User: How does this 85-residue minibinder sit on its target, a BrnT family toxin from Acetobacteraceae?

Target: MQWVWSKKKDEINRQKHKGISLAIGAKVLENDPNALTEPDPHDDDDRWQTIGRLEGYYFVVHTDLEEMYDGTEQGRIISVRQATRAEIRRYEARFAT

Starting binder: SKEGYYTLASARMYELTKLVLRVGKLGNEKTAEKYEKLKKDRRELFDLLFYESPSMTEEEVKELADATLVLINEAYDILEEIASQ

Predicted structure:
């Protein structure tokens, strides 16, 4: 899977989310085998959200699969932000003994 | 745990959704029937996982994860068939 994003949306994301680049989202999706990915509740199958961990930090990545309909192996990263405390707890609860 | 199986099933559903889109785009007349069945079967599991799983047992969610993997393998078989044409 190749992840792509708009340069303009990357700039907006960095402004809105404390300098976080959309490229961080790609790294999360590629490097966290324990990420939790679910469909966005306001969309059918196109938009998904992922809680994932990268280098000790937790992120929420929003993706859109619509552009894959052209037979490409590309998904689009829409936004990346820090996970909230509740989202981190949801991620980690799966590993509690 | 139920949460662990849900995580596995949802990750597999994400992968399957991507594969079904590829099958639909790259497919042809010879694979169309298999594609339509794959779409239907995926949608059934999708609805169970994301709309009905709160009322399911751990074993039922594990079965969804297993069934989703079966469909992933079927999608790869169809893609291999397409590539061999």
């Amino acid at each position: 899977m190749q992840w792509v994003w708009s340069k303009k949306k990357d700039e907006i994301n960095r402004q809105k989310h404390k300098g976080i680049s959309l490229a961080i989202g790609a790294k999360v999706l590629e490097n966290d085998p324990n990420a939790l990915t679910e469909p966005d509740p306001h969309d059918d199958d196109d938009r998904w959200q992922t809680i994932g961990r990268l280098e000790g930090y937790y992120f929420v990545v929003h993706t859109d699969l619509e552009e894959m309909y052209d037979g490409t192996e590309q998904g689009r990263i829409i936004s990346v932000r820090q996970a909230t405390r509740a989202e981190i707890r949801r991620y980690e609860a799966r590993f509690a003994t | 745990s139920k949460e662990g199986y849900y995580t596995l099933a949802s990750a597999r559903m994400y992968e399957l959704t991507k594969l079904v889109l590829r099958v639909g785009k790259l497919g042809n007349e010879k694979t169309a029937e298999k594609y339509e069945k794959l779409k239907k079967d995926r949608r059934e599991l999708f609805d169970l996982l994301f709309y009905e799983s709160p009322s399911m047992t751990e074993e039922e969610v594990k079965e969804l994860a297993d069934a989703t993997l079966v469909l992933i393998n079927e999608a790869y078989d169809i893609l291999e068939e397409i590539a061999s044409q």

Advisor: Its first helix lays Tyr14 and Thr17 against target Trp48 and Leu65, while its second puts Phe46 and Phe50 on target Pro39 and Trp48. All structures and binding effects here are computed, not measured. Each candidate is compared with the parent, the best design so far.

User: What does Lys25Gln do to the binder?

Advisor: Predicted binding is reduced. Lys25 rests against target Tyr69, Asp70 and Gly71, so losing its charge near the aspartate may matter. The candidate has no reliable pose to confirm this.

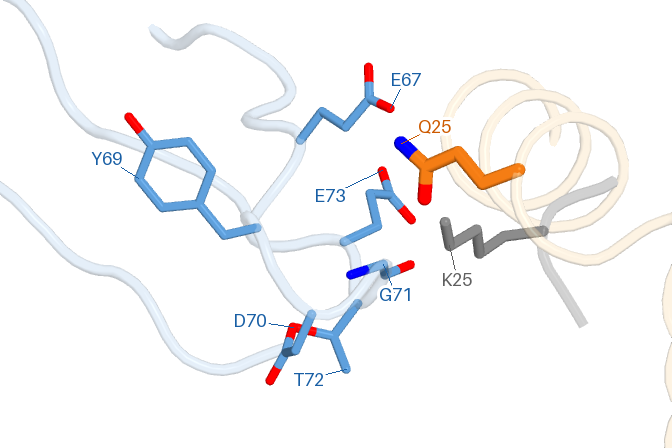
Lys25Gln is shown with the old side chain gray, the new one orange, and target residues, including Tyr69 and Asp70, blue. Each close-up shows one of several predicted models, with close polar atoms joined by dashes; some don't hold up in repeat predictions, and the text doesn't count them.

User: And Lys18Tyr + Phe46Ile?

Advisor: Predicted affinity falls. In the parent, Lys18 meets target Met1, Leu65 and Met68, and Phe46 covers target Pro39 and Trp48. Both helices change and the new arrangement is uncertain, so neither change can be singled out.

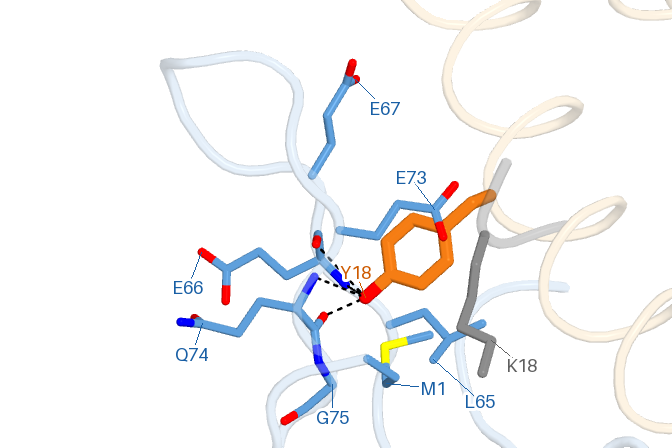
Lys18Tyr appears beside target Met1, Leu65 and Glu73.

User: What about Arg43Tyr, in the second helix?

Advisor: It is inferior by the score. Arg43 only grazes target Asp44 and Asp45, but positive charge may suit that acidic loop even from a distance. The tyrosine's placement is unresolved.

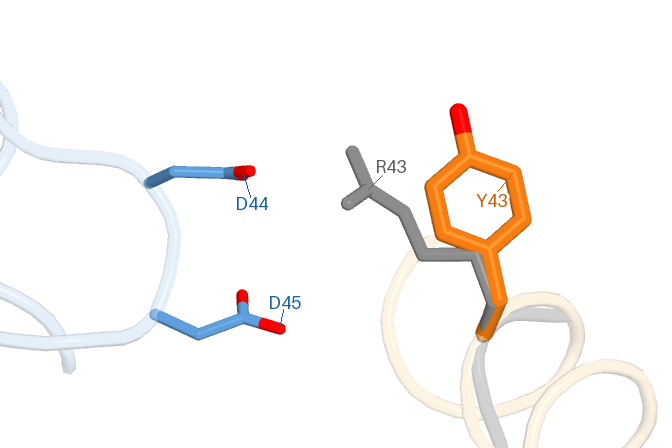
Arg43Tyr is overlaid on the parent's pose near target Asp44 and Asp45.

User: How does Glu3Asn + Lys18Gly + Arg43Leu fare?

Advisor: The predicted effect is negative, with no dependable pose. These changes remove charges facing the target, including Glu3 beside target Arg94. Glycine also gives up Lys18's packing and might loosen the helix.

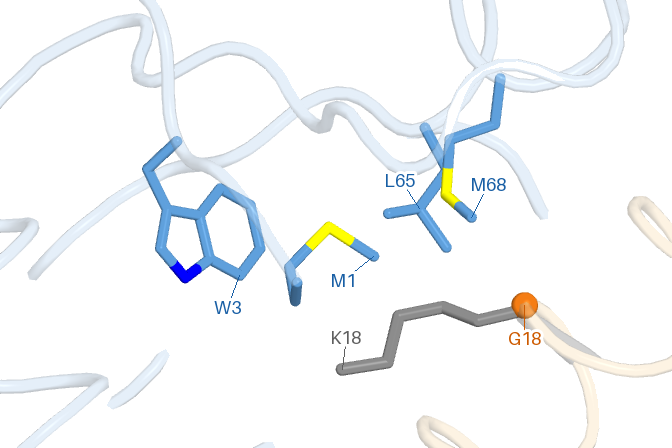
Lys18Gly is overlaid on the parent's pose by target Met1, Leu65 and Met68.

User: And Thr7Ile + Lys25Gly + Arg43Lys?

Advisor: Predicted binding is improved, and this becomes the parent. Position 7 trades a hydrogen bond to target Arg94 for nonpolar contact with target Leu36. Gly25 only skims target Met68, Tyr69 and Gly71, and Lys43 has no consistent partner. Elsewhere, binder Glu3 gains a salt bridge to target Arg90, while binder Leu26 and Leu49 reach target Gly71 and Pro39, respectively. This comparison alone cannot divide the credit.

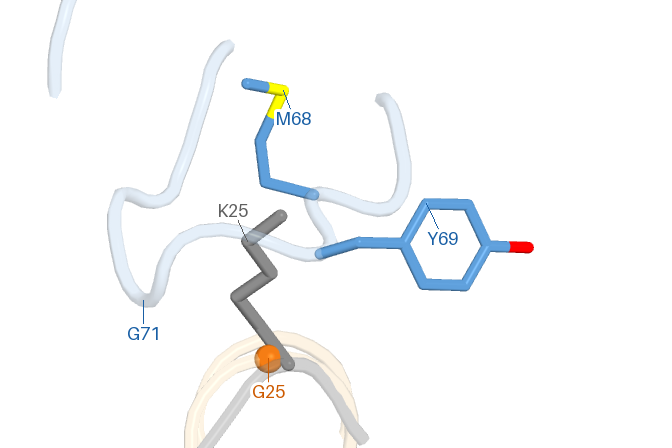
Lys25Gly is shown near target Met68, Tyr69 and Gly71, with the old binder overlaid on the new pose.

User: What happens with Ser10Lys?

Advisor: Predicted affinity falls sharply. The small serine lies against target Glu38. Lysine offers a complementary charge but may lack room, though the candidate cannot be placed reliably.

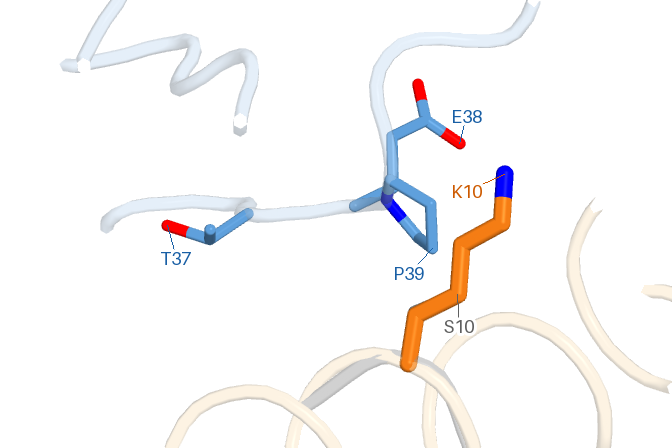
Ser10Lys is overlaid on the parent's pose beside target Thr37, Glu38 and Pro39.

User: What if Gly25Lys restores the lysine?

Advisor: Predicted binding is reduced, and the pose becomes uncertain. This isolates position 25: glycine is preferred here despite its faint contact with the target loop. Its backbone flexibility may be the reason, since the contacts offer none.

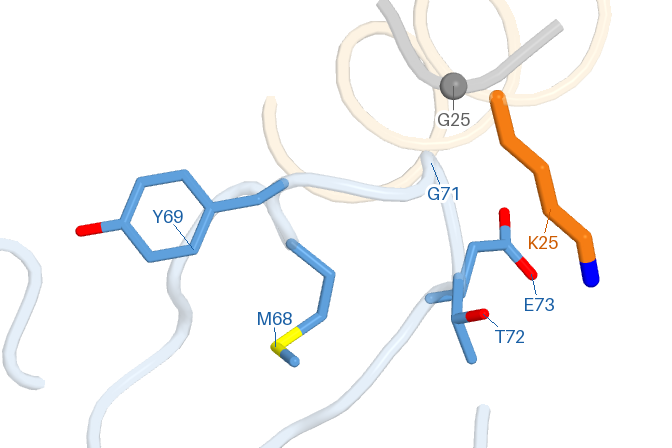
Gly25Lys appears with target Met68, Tyr69 and Gly71.

User: How about Ser10Thr + Tyr14Phe + Leu26Val?

Advisor: That candidate is far inferior by the score and has no trustworthy pose. Tyr14, which lies on target Thr37, Trp48 and Leu65, loses its hydroxyl. Threonine and valine branch close to the backbone, which helices tend to disfavor. Any of these could contribute.

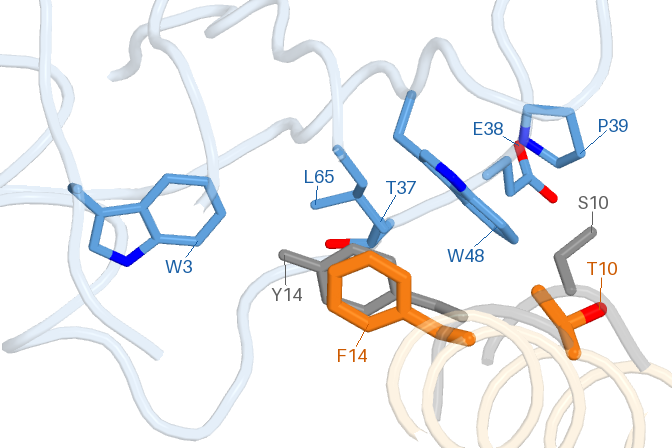
Tyr14Phe and Ser10Thr are shown with target Thr37, Glu38, Trp48 and Leu65.

User: And Thr17Val + Leu21Asn + Leu26Gln?

Advisor: The predicted effect is strongly negative. In the parent, Thr17 touches target Trp48 and Leu65, Leu21 lies along target Leu65 to Glu67, and Leu26 meets target Gly71. Replacing the leucines with amides may sacrifice packing, but the new contacts are unknown.

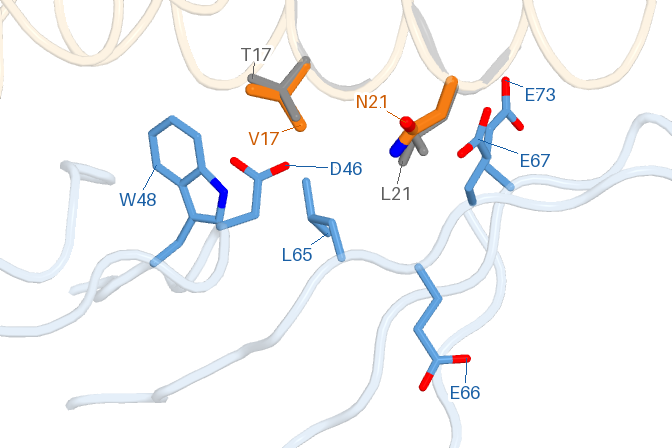
Leu21Asn and Thr17Val are overlaid on the parent's pose near target Trp48, Leu65 and Glu67.

User: What does Glu3Lys do?

Advisor: Predicted binding is greatly reduced. Glu3 forms a salt bridge with target Arg90, so reversing its charge plausibly turns attraction into repulsion. No clear pose emerges.

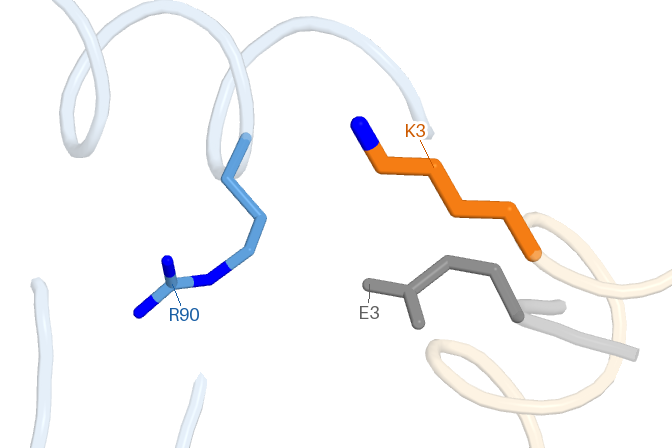
Glu3Lys is shown beside target Arg90.

User: What about Leu21Phe + Gly25Asn + Leu26Ile?

Advisor: Predicted affinity falls steeply. These binder positions follow the target from Leu65 to Gly71. A rigid ring, a lost glycine or altered branching could spoil that fit, although the resulting geometry is unresolved.

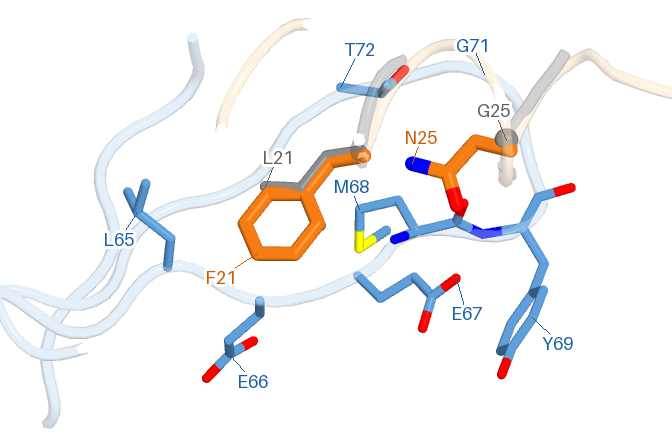
Leu21Phe and Gly25Asn are overlaid on the parent's pose along target Leu65, Glu67 and Tyr69.

User: And Gly25Met + Leu26Thr?

Advisor: By the score it is far inferior, with no credible placement. Methionine adds bulk beside the target loop, and threonine shortens the side chain touching target Gly71. This fits a preference for Gly25 without isolating it.

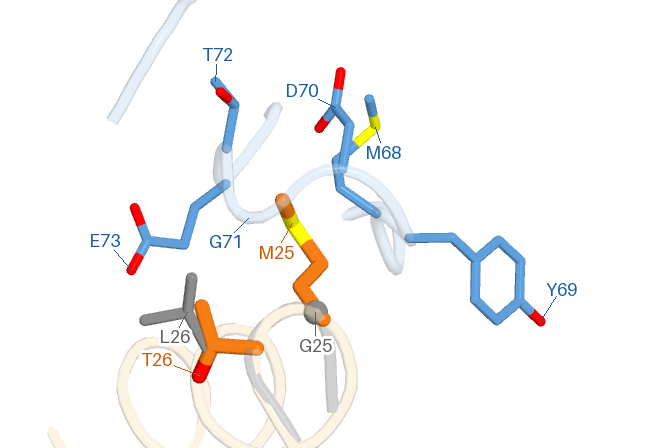
Gly25Met and Leu26Thr are overlaid on the parent's pose by target Met68, Tyr69 and Gly71.

User: How does Tyr14Glu + Tyr35Ala compare?

Advisor: Its predicted effect is strongly negative. A charge replaces the ring on target Trp48 and Leu65, and alanine cannot make the hydrogen bond from Tyr35, in the binder's second helix, to target Glu67. Either could be costly, and the new pose is uncertain.

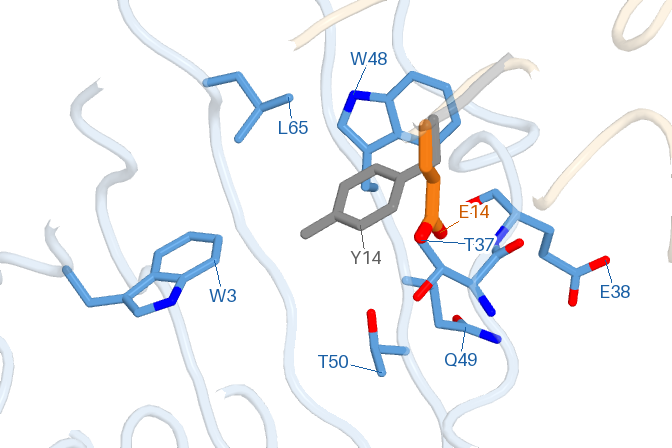
Tyr14Glu is overlaid on the parent's pose among target Thr37, Trp48 and Leu65.

User: What about Glu3Trp + Phe50Leu?

Advisor: Predicted binding is essentially unchanged, so the parent stays. Trp3 replaces the salt bridge with packing against target Arg90 and Arg94. Leu50 keeps the contact with target Pro41 and adds Pro39. Binder Tyr6 gains a hydrogen bond to target Glu38, which binder Ser10 no longer touches. Gains and losses may cancel.

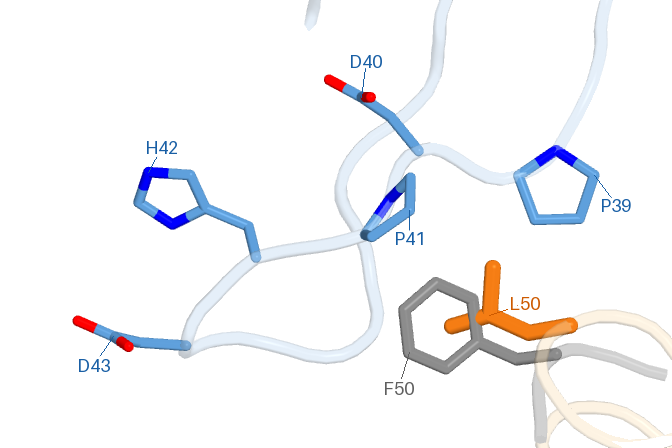
Phe50Leu appears with target Pro39, Asp40 and Pro41.

User: And Phe50Val alone?

Advisor: Predicted affinity rises greatly, making this the parent. The contact shifts from target Pro41, in a loop, to Pro39, in a strand. A compact nonpolar side chain may let the second helix seat better, though that shift hardly explains so large a gain.

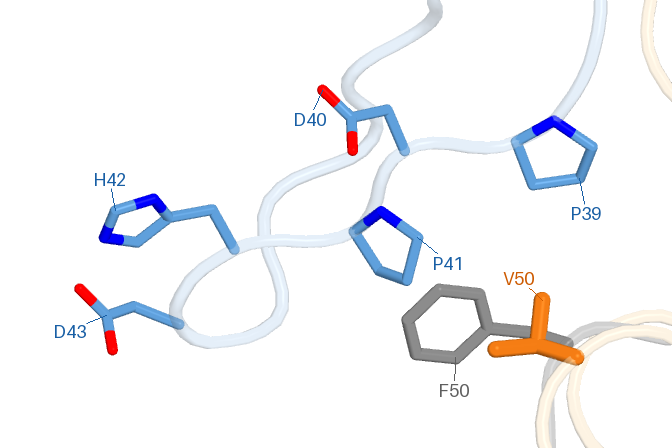
Phe50Val appears with target Pro39, Asp40 and Pro41.

User: What does Lys18Arg + Leu21Arg do?

Advisor: It is superior by the score and is carried forward. Arg18 still touches target Met1 and Glu73, now forming a salt bridge with the latter. Arg21 keeps leucine's contact with target Leu65, adding salt bridges to target Asp46 and Glu67 and a hydrogen bond to the target's Glu66 backbone. Arginine's long stem and charged tip seem suited to this acidic patch, though neither change is isolated.

Elsewhere, binder Lys43 and Phe46 engage target Asp45, while binder Ile7, Leu26 and Arg42 lose target Arg94, Gly71 and Asp46, respectively.

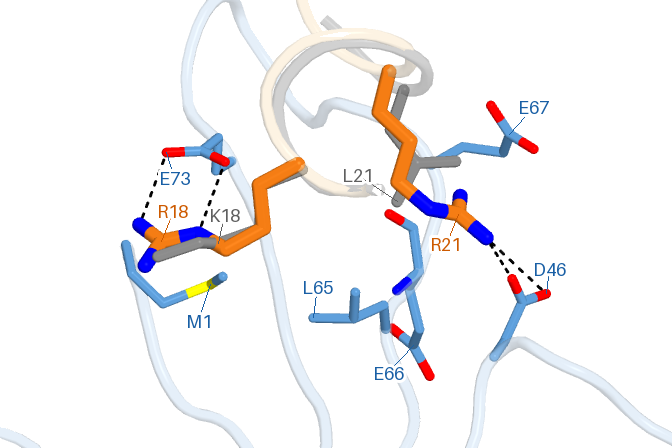
Leu21Arg and Lys18Arg are shown with target Asp46, Glu67 and Glu73.

User: How about Tyr6His + Ile7Ala + Met13Ile?

Advisor: Predicted binding is reduced. His6 merely brushes target Glu38, where tyrosine packs. Position 7 moves from target Leu36 to Arg94, and Ile13 retains methionine's contact with target Trp48. Binder Glu3 also loses its bridge to target Arg90, suggesting a looser hold at this end of the helix.

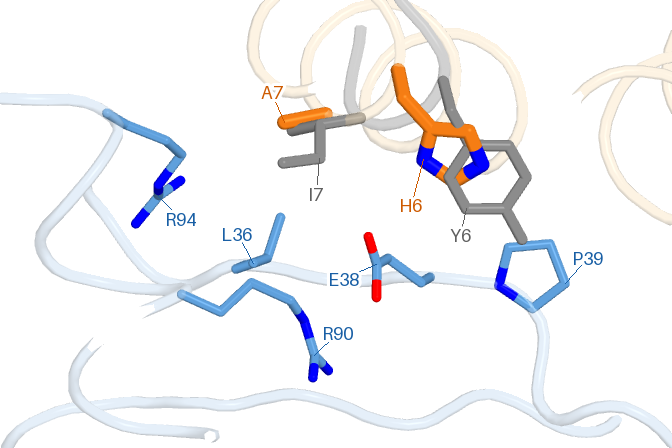
Ile7Ala and Tyr6His appear near target Leu36, Glu38 and Arg94.

User: And Ser10Asn + Gly24Ala + Arg42Ile?

Advisor: Predicted affinity falls a long way, leaving no reliable pose. Asparagine may crowd target Glu38, and isoleucine cannot keep Arg42's salt bridge to target Asp45. Gly24 has no lasting target contact, so any effect there may be indirect.

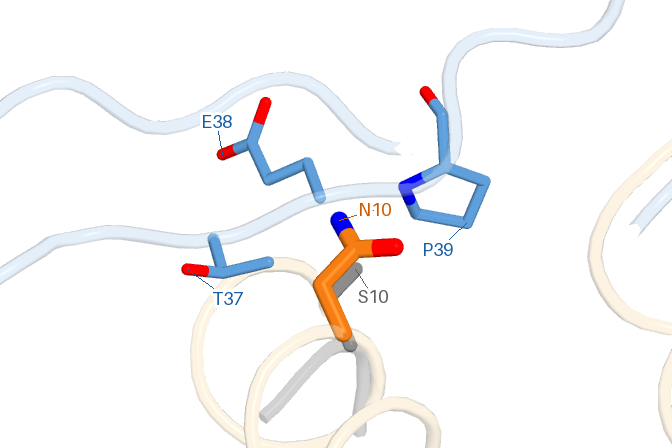
Ser10Asn is overlaid on the parent's pose beside target Thr37, Glu38 and Pro39.

User: Which design ranks highest overall?

Advisor: The one carrying Thr7Ile + Lys18Arg + Leu21Arg + Lys25Gly + Arg43Lys + Phe50Val. Its predicted binding is greatly improved over the start, and its interface is confidently modelled.

Sequence: SKEGYYILASARMYELTRLVRRVGGLGNEKTAEKYEKLKKDRKELFDLLVYESPSMTEEEVKELADATLVLINEAYDILEEIASQ

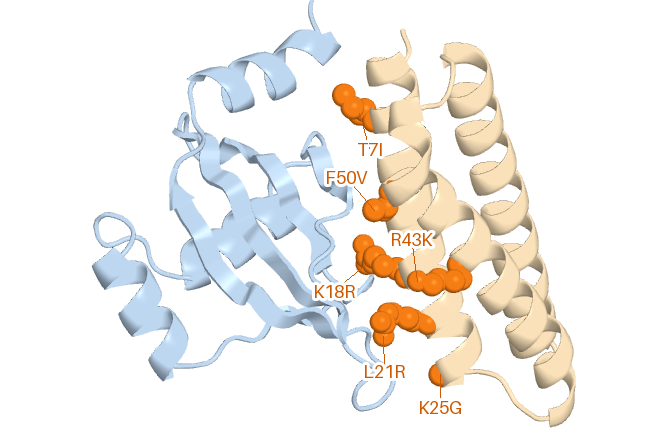
The whole complex shows the target pale blue, the binder pale orange, and side chains differing from the start as orange spheres.

User: What does this target want from a binder?

Advisor: The predictions favor a packed center, with binder Met13, Tyr14, Thr17 and Phe46 around target Trp48, and binder Leu49 and a compact Val50 on target Pro39. Nearby, binder Tyr6 and Ile7 cover target Glu38 and Leu36. Around these they favor complementary charges: binder Glu3 for target Arg90, binder Arg18 and Arg21 for target Glu73, Asp46 and Glu67, and binder Arg42 and Lys43 for target Asp45. Binder Ser10 and Gly25 appear best kept small.

Single changes argue against lysine at binder positions 3, 10 and 25, tyrosine at 43 and phenylalanine at 50. Replacing binder Tyr14 or Leu26 also looks unfavorable, but that evidence comes only from combined changes.